Client: Which surface of the target does this binder cover?

Consultant: It covers exposed strand edges and an adjoining, largely hydrophobic helix face on a recombinase from Burkholderiales. All structures and binding effects here are computed, and none of these binders has been made or measured.

Client: The target sequence is: MSALYREFILNGPSVWAAIGALVRDNAKALIENGTPLRVIVTTSERKRNSEQNAYYWAVVLKSISEQVWVAGKKFGPDVWHEHFARKFGVCEDVTLPNGDVIIRRKSTSDMGVKEFSEYTTQVEADAATEYGVCFPASRGLVQ

The starting minibinder, 66 residues long, is: SPQYKIIITIDPDASKYSIRIKRRNHRILSRTLYRLMVMTGASEKEIRDILNIFREAHELNLAKAQ

In silico complex, binder last:
């Protein structure tokens, strides 16, 4: 048994039966093998709405993919997404069993509405500054 | 307002499968679990049952660590 990872969103009382079952079914065997459970309580932000996703992919990444040449070649939106997610991804702290804290990059799919808005703004600013991208007319943006 | 979640896992380092629940961390966890269960509308019986499951796991962990 090499790993266990489960997330439970606390959106009502019914989730507790699943949490209890997981701990009851796995704790003894894992502890006897020297791998006690780690329980993390944290917050979960709302998922971003479909309009934020549409703007990021259909306007921001598309504009970059159509306008930017790198070494004589253009790259698709998926490539630019990976680039910016690595560059501007949000970090979170992870506490190891010995009490050490490490930092890992949070996926953009895990961002809430506010975080994704800030991330998208960073992408737009960087694309304009570093690559000279001009974004299409959107009320209140550089046109 | 933020919504809470619980993550249950073990250390991914296969050579060191030890995650320790310190005595203070267990008391904090129990109090936190109680509050979250009340907030989500769990019954008094369910709260007692769940806290007992976590307490039994903690006691097993303490016994193994000796």
């Amino acid at each position: 048994m090499s790993a266990l990872y489960r997330e439970f969103i606390l959106n009502g009382p019914s989730v507790w039966a699943a949490i209890g079952a997981l701990v009851r079914d796995n704790a003894k065997a894992l502890i006897e093998n020297g791998t006690p459970l780690r329980v993390i309580v944290t917050t979960s932000e709302r998922k971003r709405n479909s309009e934020q996703n549409a703007y990021y992919w259909a306007v921001v990444l598309k504009s970059i993919s159509e306008q930017v040449w790198v070494a004589g070649k253009k790259f698709g939106p998926d490539v630019w997404h990976e680039h910016f997610a690595r560059k501007f991804g949000v970090c979170e702290d992870v506490t190891l069993p010995n009490g050490d804290v490490i930092i890992r990059r949070k996926s953009t799919s895990d961002m809430g509405v506010k975080e994704f808005s800030e991330y998208t703004t960073q992408v737009e600013a960087d694309a304009a500054t570093e690559y000279g991208v001009c974004f299409p007319a959107s009320r209140g943006l550089v046109q | 307002s933020p919504q809470y979640k619980i993550i249950i896992t073990i250390d991914p380092d296969a050579s060191k499968y030890s995650i320790r629940i310190k005595r203070r961390n267990h008391r904090i966890l129990s109090r936190t679990l109680y509050r979250l269960m009340v907030m989500t509308g769990a019954s008094e019986k369910e709260i007692r049952d769940i806290l007992n499951i976590f307490r039994e796991a903690h006691e097993l962990n303490l016994a193994k660590a000796q």

What happens with I8->M and I50->T in the binder?

Consultant: I8, on the binder's strand, pairs its backbone with target R6 and touches F8, L22 and L37. I50, on its second helix, meets target W16. Together the changes are predicted to stabilize the complex, and this becomes the working design. M8 keeps those contacts and adds target V23 and V39, while T50 only grazes W16. The longer, flexible methionine probably fills the hydrophobic pocket better, though neither change is isolated.

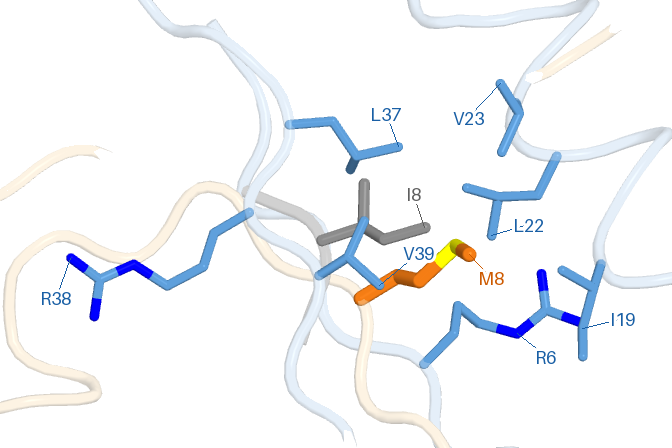
I8->M near target L22, V23, L37 and V39, with the old side chain gray, the new one orange and target residues blue. Here and below, any dashes link polar atoms that lie close in one sampled model; the text goes by what most predictions agree on, which may be fewer bonds.

Client: What about S1->E with M8->I?

Consultant: Binder S1 has no lasting target contact, and M8 occupies that pocket. The pair is predicted to be harmful, so the working design stands. E1 just brushes target R46, and I8 loses target V23 and V39, which again suggests that methionine's reach matters.

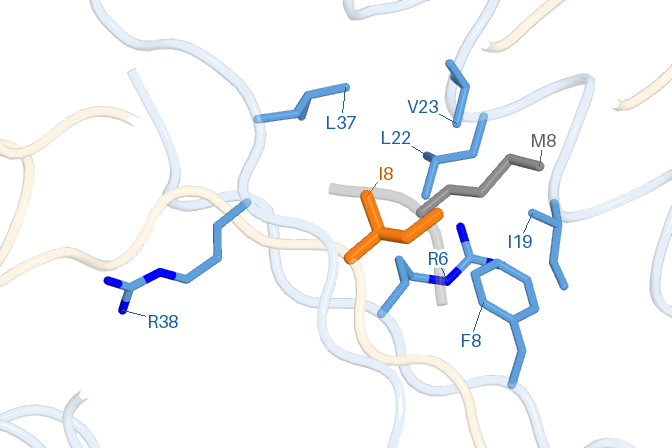
M8->I among target F8, L22, V23 and L37.

Client: How do T9->N and I53->S fare?

Consultant: On the binder's strand, T9 hydrogen-bonds to the backbone of target L4 and touches Y5 and R38. On its second helix, I53 lies against target G20, V23 and R24. These changes are predicted to destabilize the complex and are dropped. The binder shifts, and N9 retains only R38, while S53 keeps its neighbors and adds a hydrogen bond to R24. Lost strand contacts or weaker hydrophobic packing could be responsible.

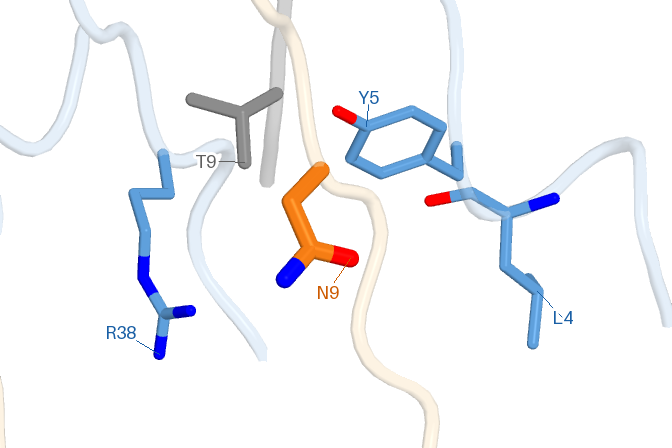
T9->N beside target L4, Y5 and R38.

Client: And T9->V with A63->K?

Consultant: T9 has those same contacts, and A63, late in the binder's second helix, has no steady partner. This design is predicted to be harmful and is set aside. V9 keeps target Y5 and the backbone pairing with R38, but loses the L4 bond and the packing against R38. K63 engages nothing. Valine resembles threonine without the hydroxyl, so that group is the likely loss.

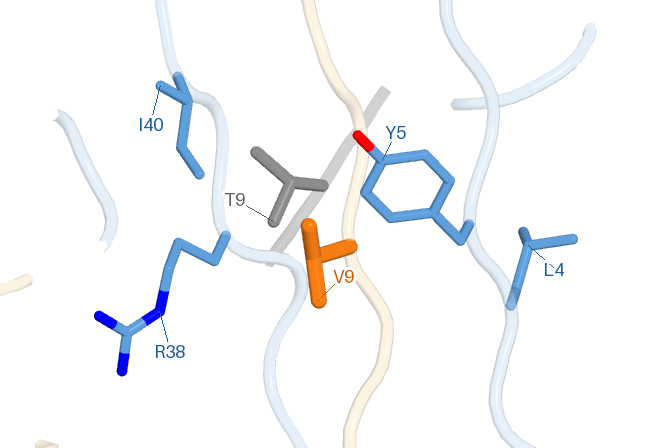
T9->V beside target L4, Y5, R38 and I40.

Client: What does K64->L do?

Consultant: K64, near the binder's end, rests against target I31. The change is predicted to be harmless but brings no gain, so it is not kept. The pose moves, L64 touches target I31 and E32, and binder D11 meets target R38. The lysine's charge seems dispensable.

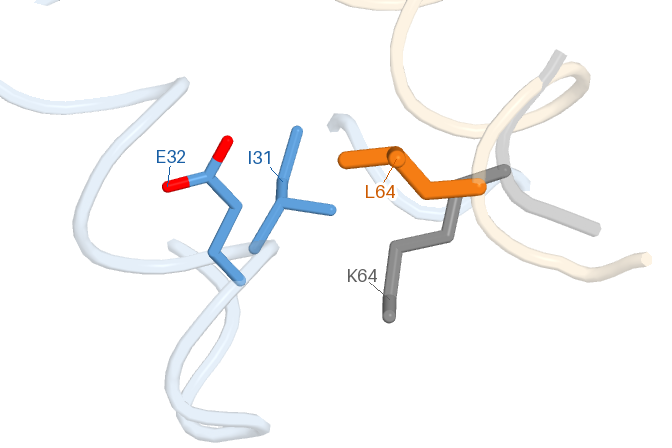
K64->L near target I31 and E32, with the old binder laid onto the new pose.

Client: And Q3->W?

Consultant: Q3, in the binder's opening loop, touches target I9 and pairs with the backbone of S44. The predicted effect is neutral, and glutamine stays. W3 adds target L10 and N11, while binder P2 loses target T43, so gains and losses may cancel.

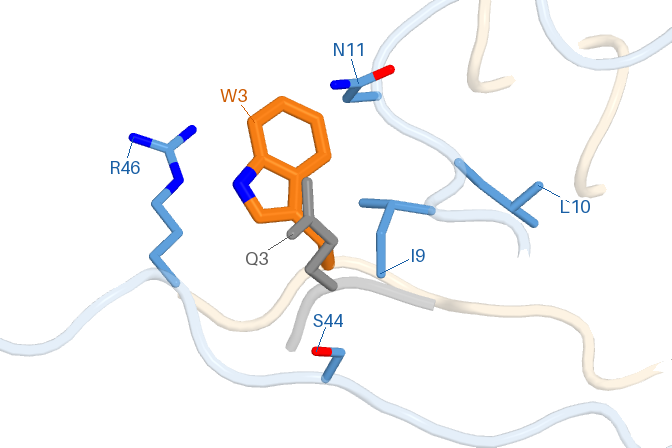
Q3->W near target I9, L10, N11 and S44, with the binders overlaid.

Client: What comes of K16->R with L60->E?

Consultant: Binder K16 sits in a loop without steady target contact, and L60, on the second helix, touches target I31. The combination is predicted to destabilize the complex and is left behind. R16 finds no partner and E60 still touches I31, so the contacts do not explain the result.

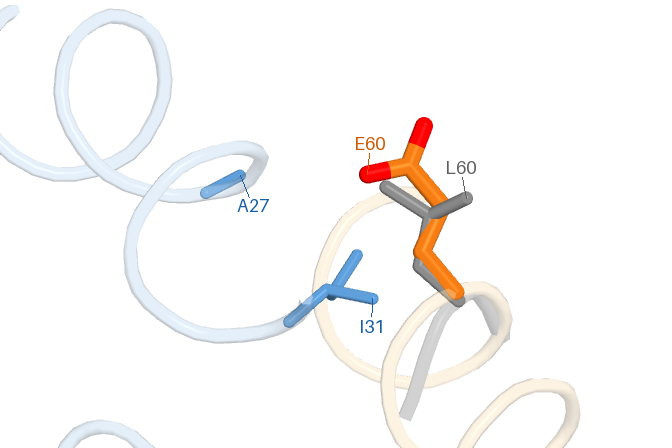
L60->E near target A27 and I31, with the binders overlaid.

Client: How about I10->T?

Consultant: I10 ends the binder's strand, touching target M1, L4, L30 and L37 and pairing with L4's backbone. Threonine is predicted to be helpful and joins the working design. It keeps that pairing and L30, and adds another hydrogen bond to L4's backbone. Binder D11 also gains a backbone hydrogen bond to target R38. These bonds may outweigh the lost packing, which includes binder M8 against target V39 and binder T9 against R38.

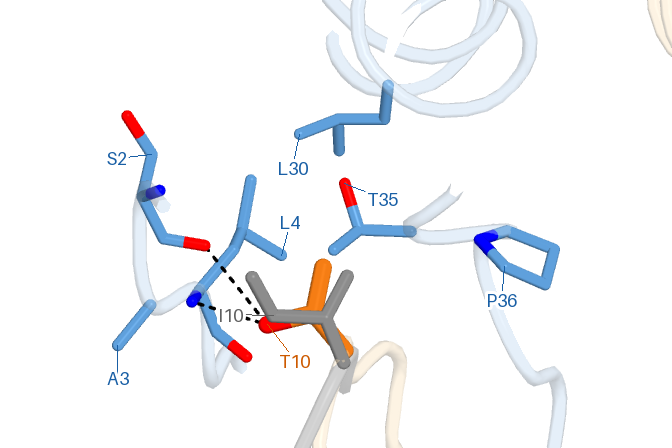
I10->T near target L4, L30 and T35, with the binders overlaid.

Client: What about R31->K?

Consultant: R31, on the binder's first helix, makes no lasting contact with the target. The swap is predicted to be harmless, with no benefit to carry forward. K31 is equally unengaged, although binder K5 loses its packing against target E7. Keeping the same charge away from the interface probably alters little.

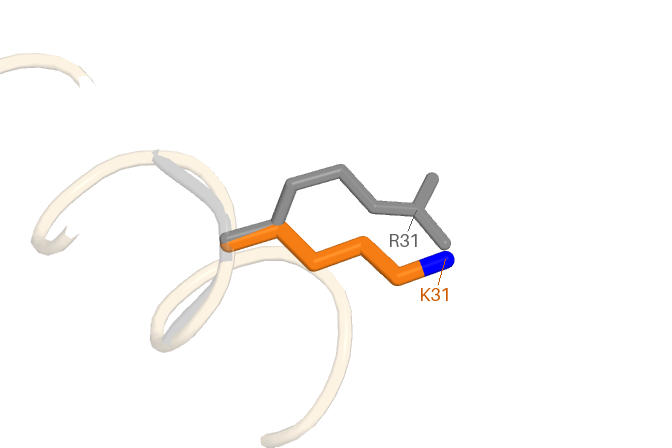
R31->K with the binders overlaid and no target residue close enough to draw.

Client: And E46->F with I53->V?

Consultant: Both lie on the binder's second helix, where E46 grazes target P13 and I53 covers G20, V23 and R24. The pair is predicted to be very harmful, so the working design is unchanged. F46 has no steady partner, and V53 loses G20. Binder S18 gains target I40, while binder K5 loses packing against target E7. A shorter side chain at 53 and an unpartnered aromatic ring could both contribute.

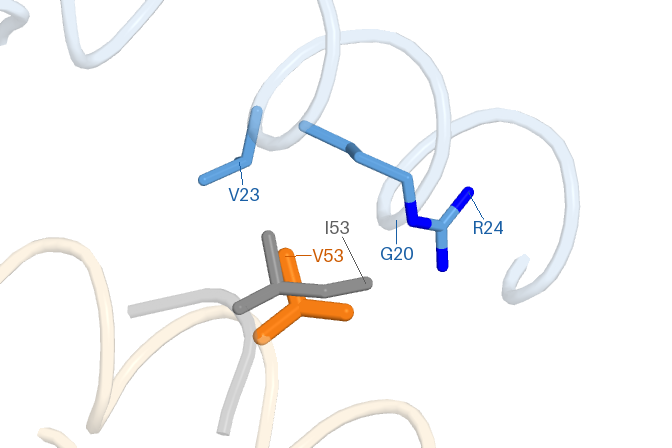
I53->V against target G20, V23 and R24.

Client: What happens with I7->K?

Consultant: I7, in the middle of the binder's strand, touches target Y5, E7 and I40 and pairs with I40's backbone. Lysine is predicted to destabilize the complex and is not adopted. It keeps E7 and the pairing but loses packing against Y5 and I40, and binder K5 loses packing against target T42. Despite the nearby acid, this site seems to prefer a branched hydrophobic side chain.

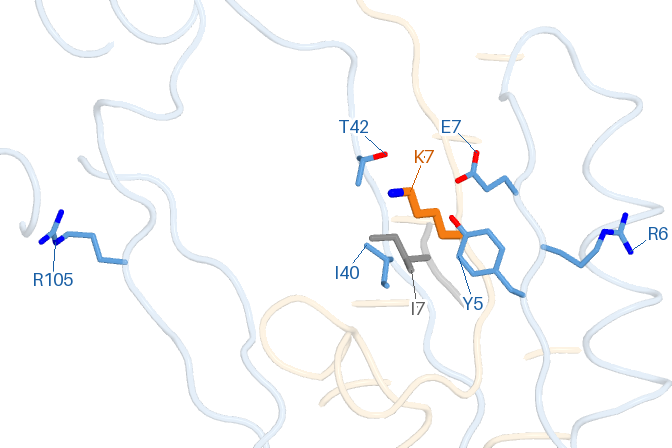
I7->K among target Y5, E7, I40 and T42.

Client: How do Y4->L and I6->Y fare?

Consultant: Binder Y4, just before the strand, touches target L10 and T43. I6, within the strand, touches target L10 and W16. The changes are predicted to destabilize the complex greatly, and both are dropped. Binder L4 loses T43, while Y6 adds target F8, I19, V39 and V41. Target V39 also trades binder L29 for M8. Burying a tyrosine hydroxyl among hydrophobic groups may be costly, as may losing the ring at 4.

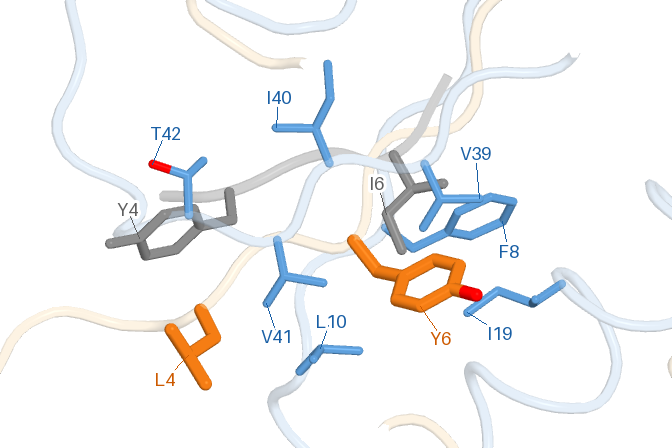
I6->Y and Y4->L near target F8, L10, I19, V39 and V41.

Client: What does L60->E do alone?

Consultant: In the current working design, L60 leans on target K28. The change is predicted to be harmless, though no better, so leucine remains. E60 touches target K28 and I31 but sits near the like charge of E32, perhaps offsetting any gain. This casts suspicion on K16->R in the earlier pair, although the working design has changed since.

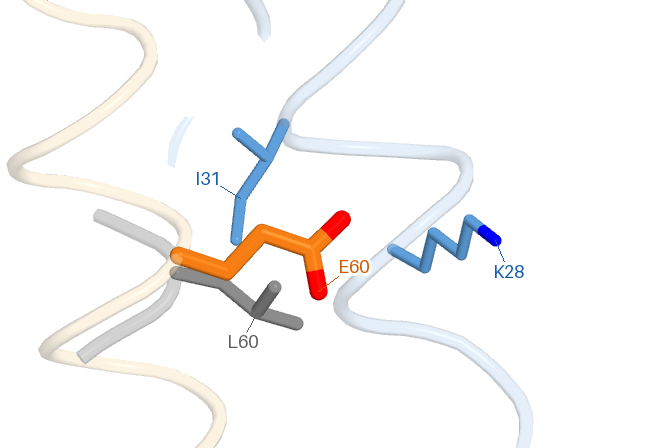
L60->E beside target K28 and I31.

Client: And T10->P with I21->R?

Consultant: Binder T10 hydrogen-bonds to target L4 and touches L30. I21, on the binder's first helix, touches target I40 and V41. Together the changes are predicted to be helpful, and both enter the working design. The binder repositions: P10 gives up the hydrogen bonds but nestles against target L4, L30 and T35, and R21 has no steady contact. Binder M8 regains target V39. Binder D11 exchanges its bond to target R38 for packing and pairs with the backbone of target P36. The new seating may explain the gain, but neither change can take sole credit.

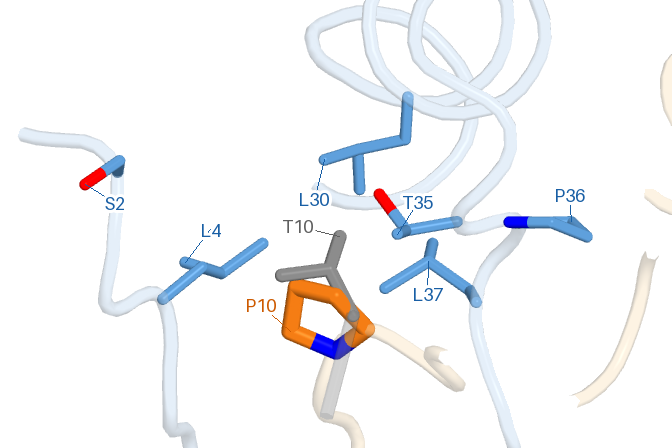
T10->P near target L4, L30, T35 and P36, with the binders overlaid.

Client: What about D11->L with M39->S?

Consultant: D11, in the loop after the binder's strand, has those P36 and R38 contacts, while M39, on the first helix, hardly reaches target L10. Predicted stability is about the same, and neither is kept. L11 preserves the contacts and adds packing against P36, and S39 has no partner. The backbone at 11 probably matters more than its side chain.

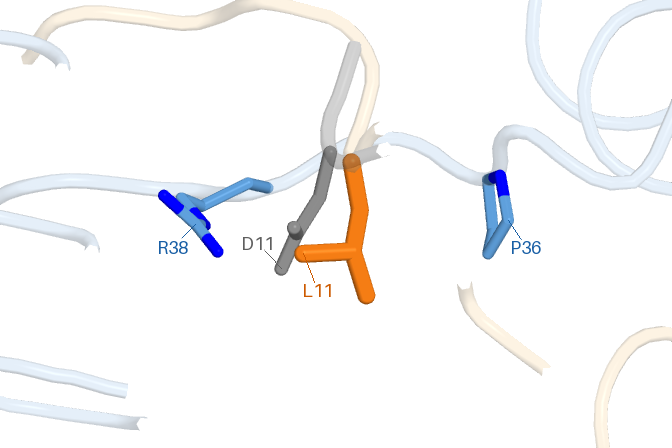
D11->L beside target P36 and R38, with the binders overlaid.

Client: What comes of K5->Y with I6->F?

Consultant: On the binder's strand, K5 forms a salt bridge with target E7 and touches I9 and T42, while I6 meets target L10 and W16. This pair is predicted to be harmless without improving the working design, which stands. Binder Y5 loses the salt bridge and lies against target I9, T43 and S44. F6 adds target F8, I19, V39 and V41, while binder T9 and L60 lose target Y5 and I31, respectively. A ring evidently can fit at 6, so the earlier penalty may stem from the hydroxyl or from Y4->L.

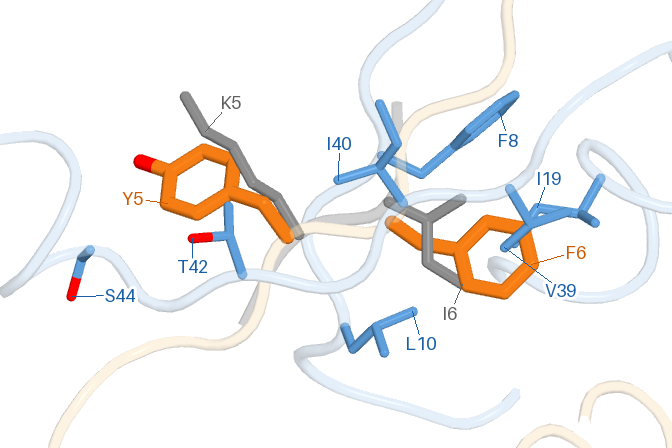
K5->Y and I6->F near target F8, L10, I19, V39 and S44.

Client: And T50->L?

Consultant: T50, on the binder's second helix, only skims target W16. The change is predicted to be neutral, so threonine stays. L50 makes fuller contact with W16, while binder L60 loses target I31. Other binder residues already cover W16, which may leave little to gain.

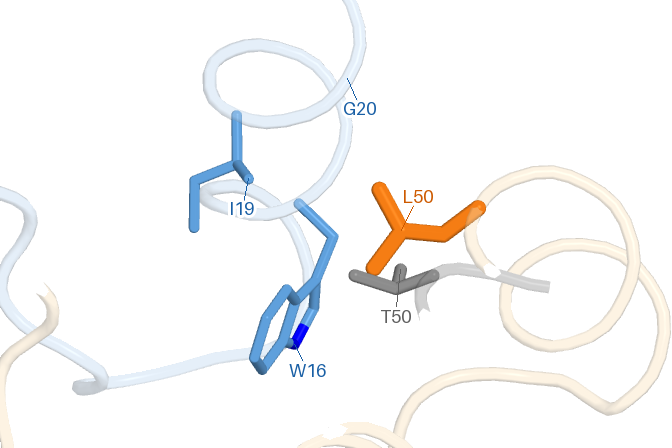
T50->L near target W16, I19 and G20.

Client: Which design is best overall?

Consultant: The one carrying I8->M, I10->P, I21->R and I50->T, which is predicted to form a far more stable complex than the start. Its sequence is: SPQYKIIMTPDPDASKYSIRRKRRNHRILSRTLYRLMVMTGASEKEIRDTLNIFREAHELNLAKAQ

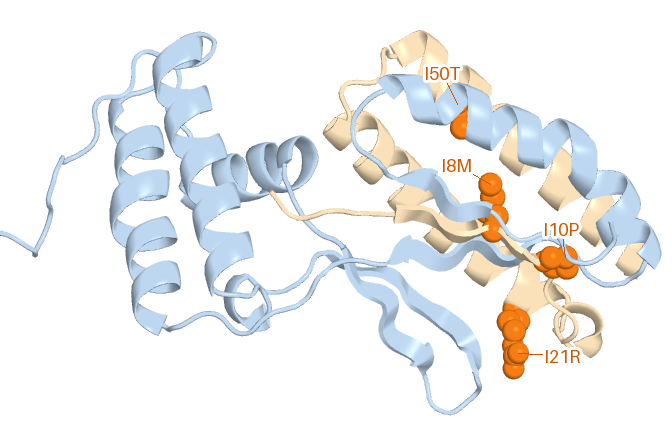
The final complex, with the target pale blue, the binder pale orange and side chains that differ from the start as orange spheres.

Client: So what does this target want from a binder?

Consultant: The predictions favor a binder strand that pairs its backbone with target strands on both sides. Along it, they favor a branched hydrophobic residue at 7, methionine at 8 reaching target V23 and V39, and threonine at 9 bonding to target L4. Position 6 suits isoleucine, or phenylalanine alongside Y5. At 10, threonine is preferred to isoleucine, and proline does better still when paired with R21.

On the binder's helices, L33, L36, M37 and T40 surround target W16, and I53 and F54 cover the target helix around V23, though of these only 53 is varied. Binder positions 3, 11, 31, 39, 50, 60 and 64 appear tolerant. The predictions disfavor lysine at 7 and, on the evidence of paired changes, replacing T9, shrinking I53, or combining leucine at 4 with tyrosine at 6.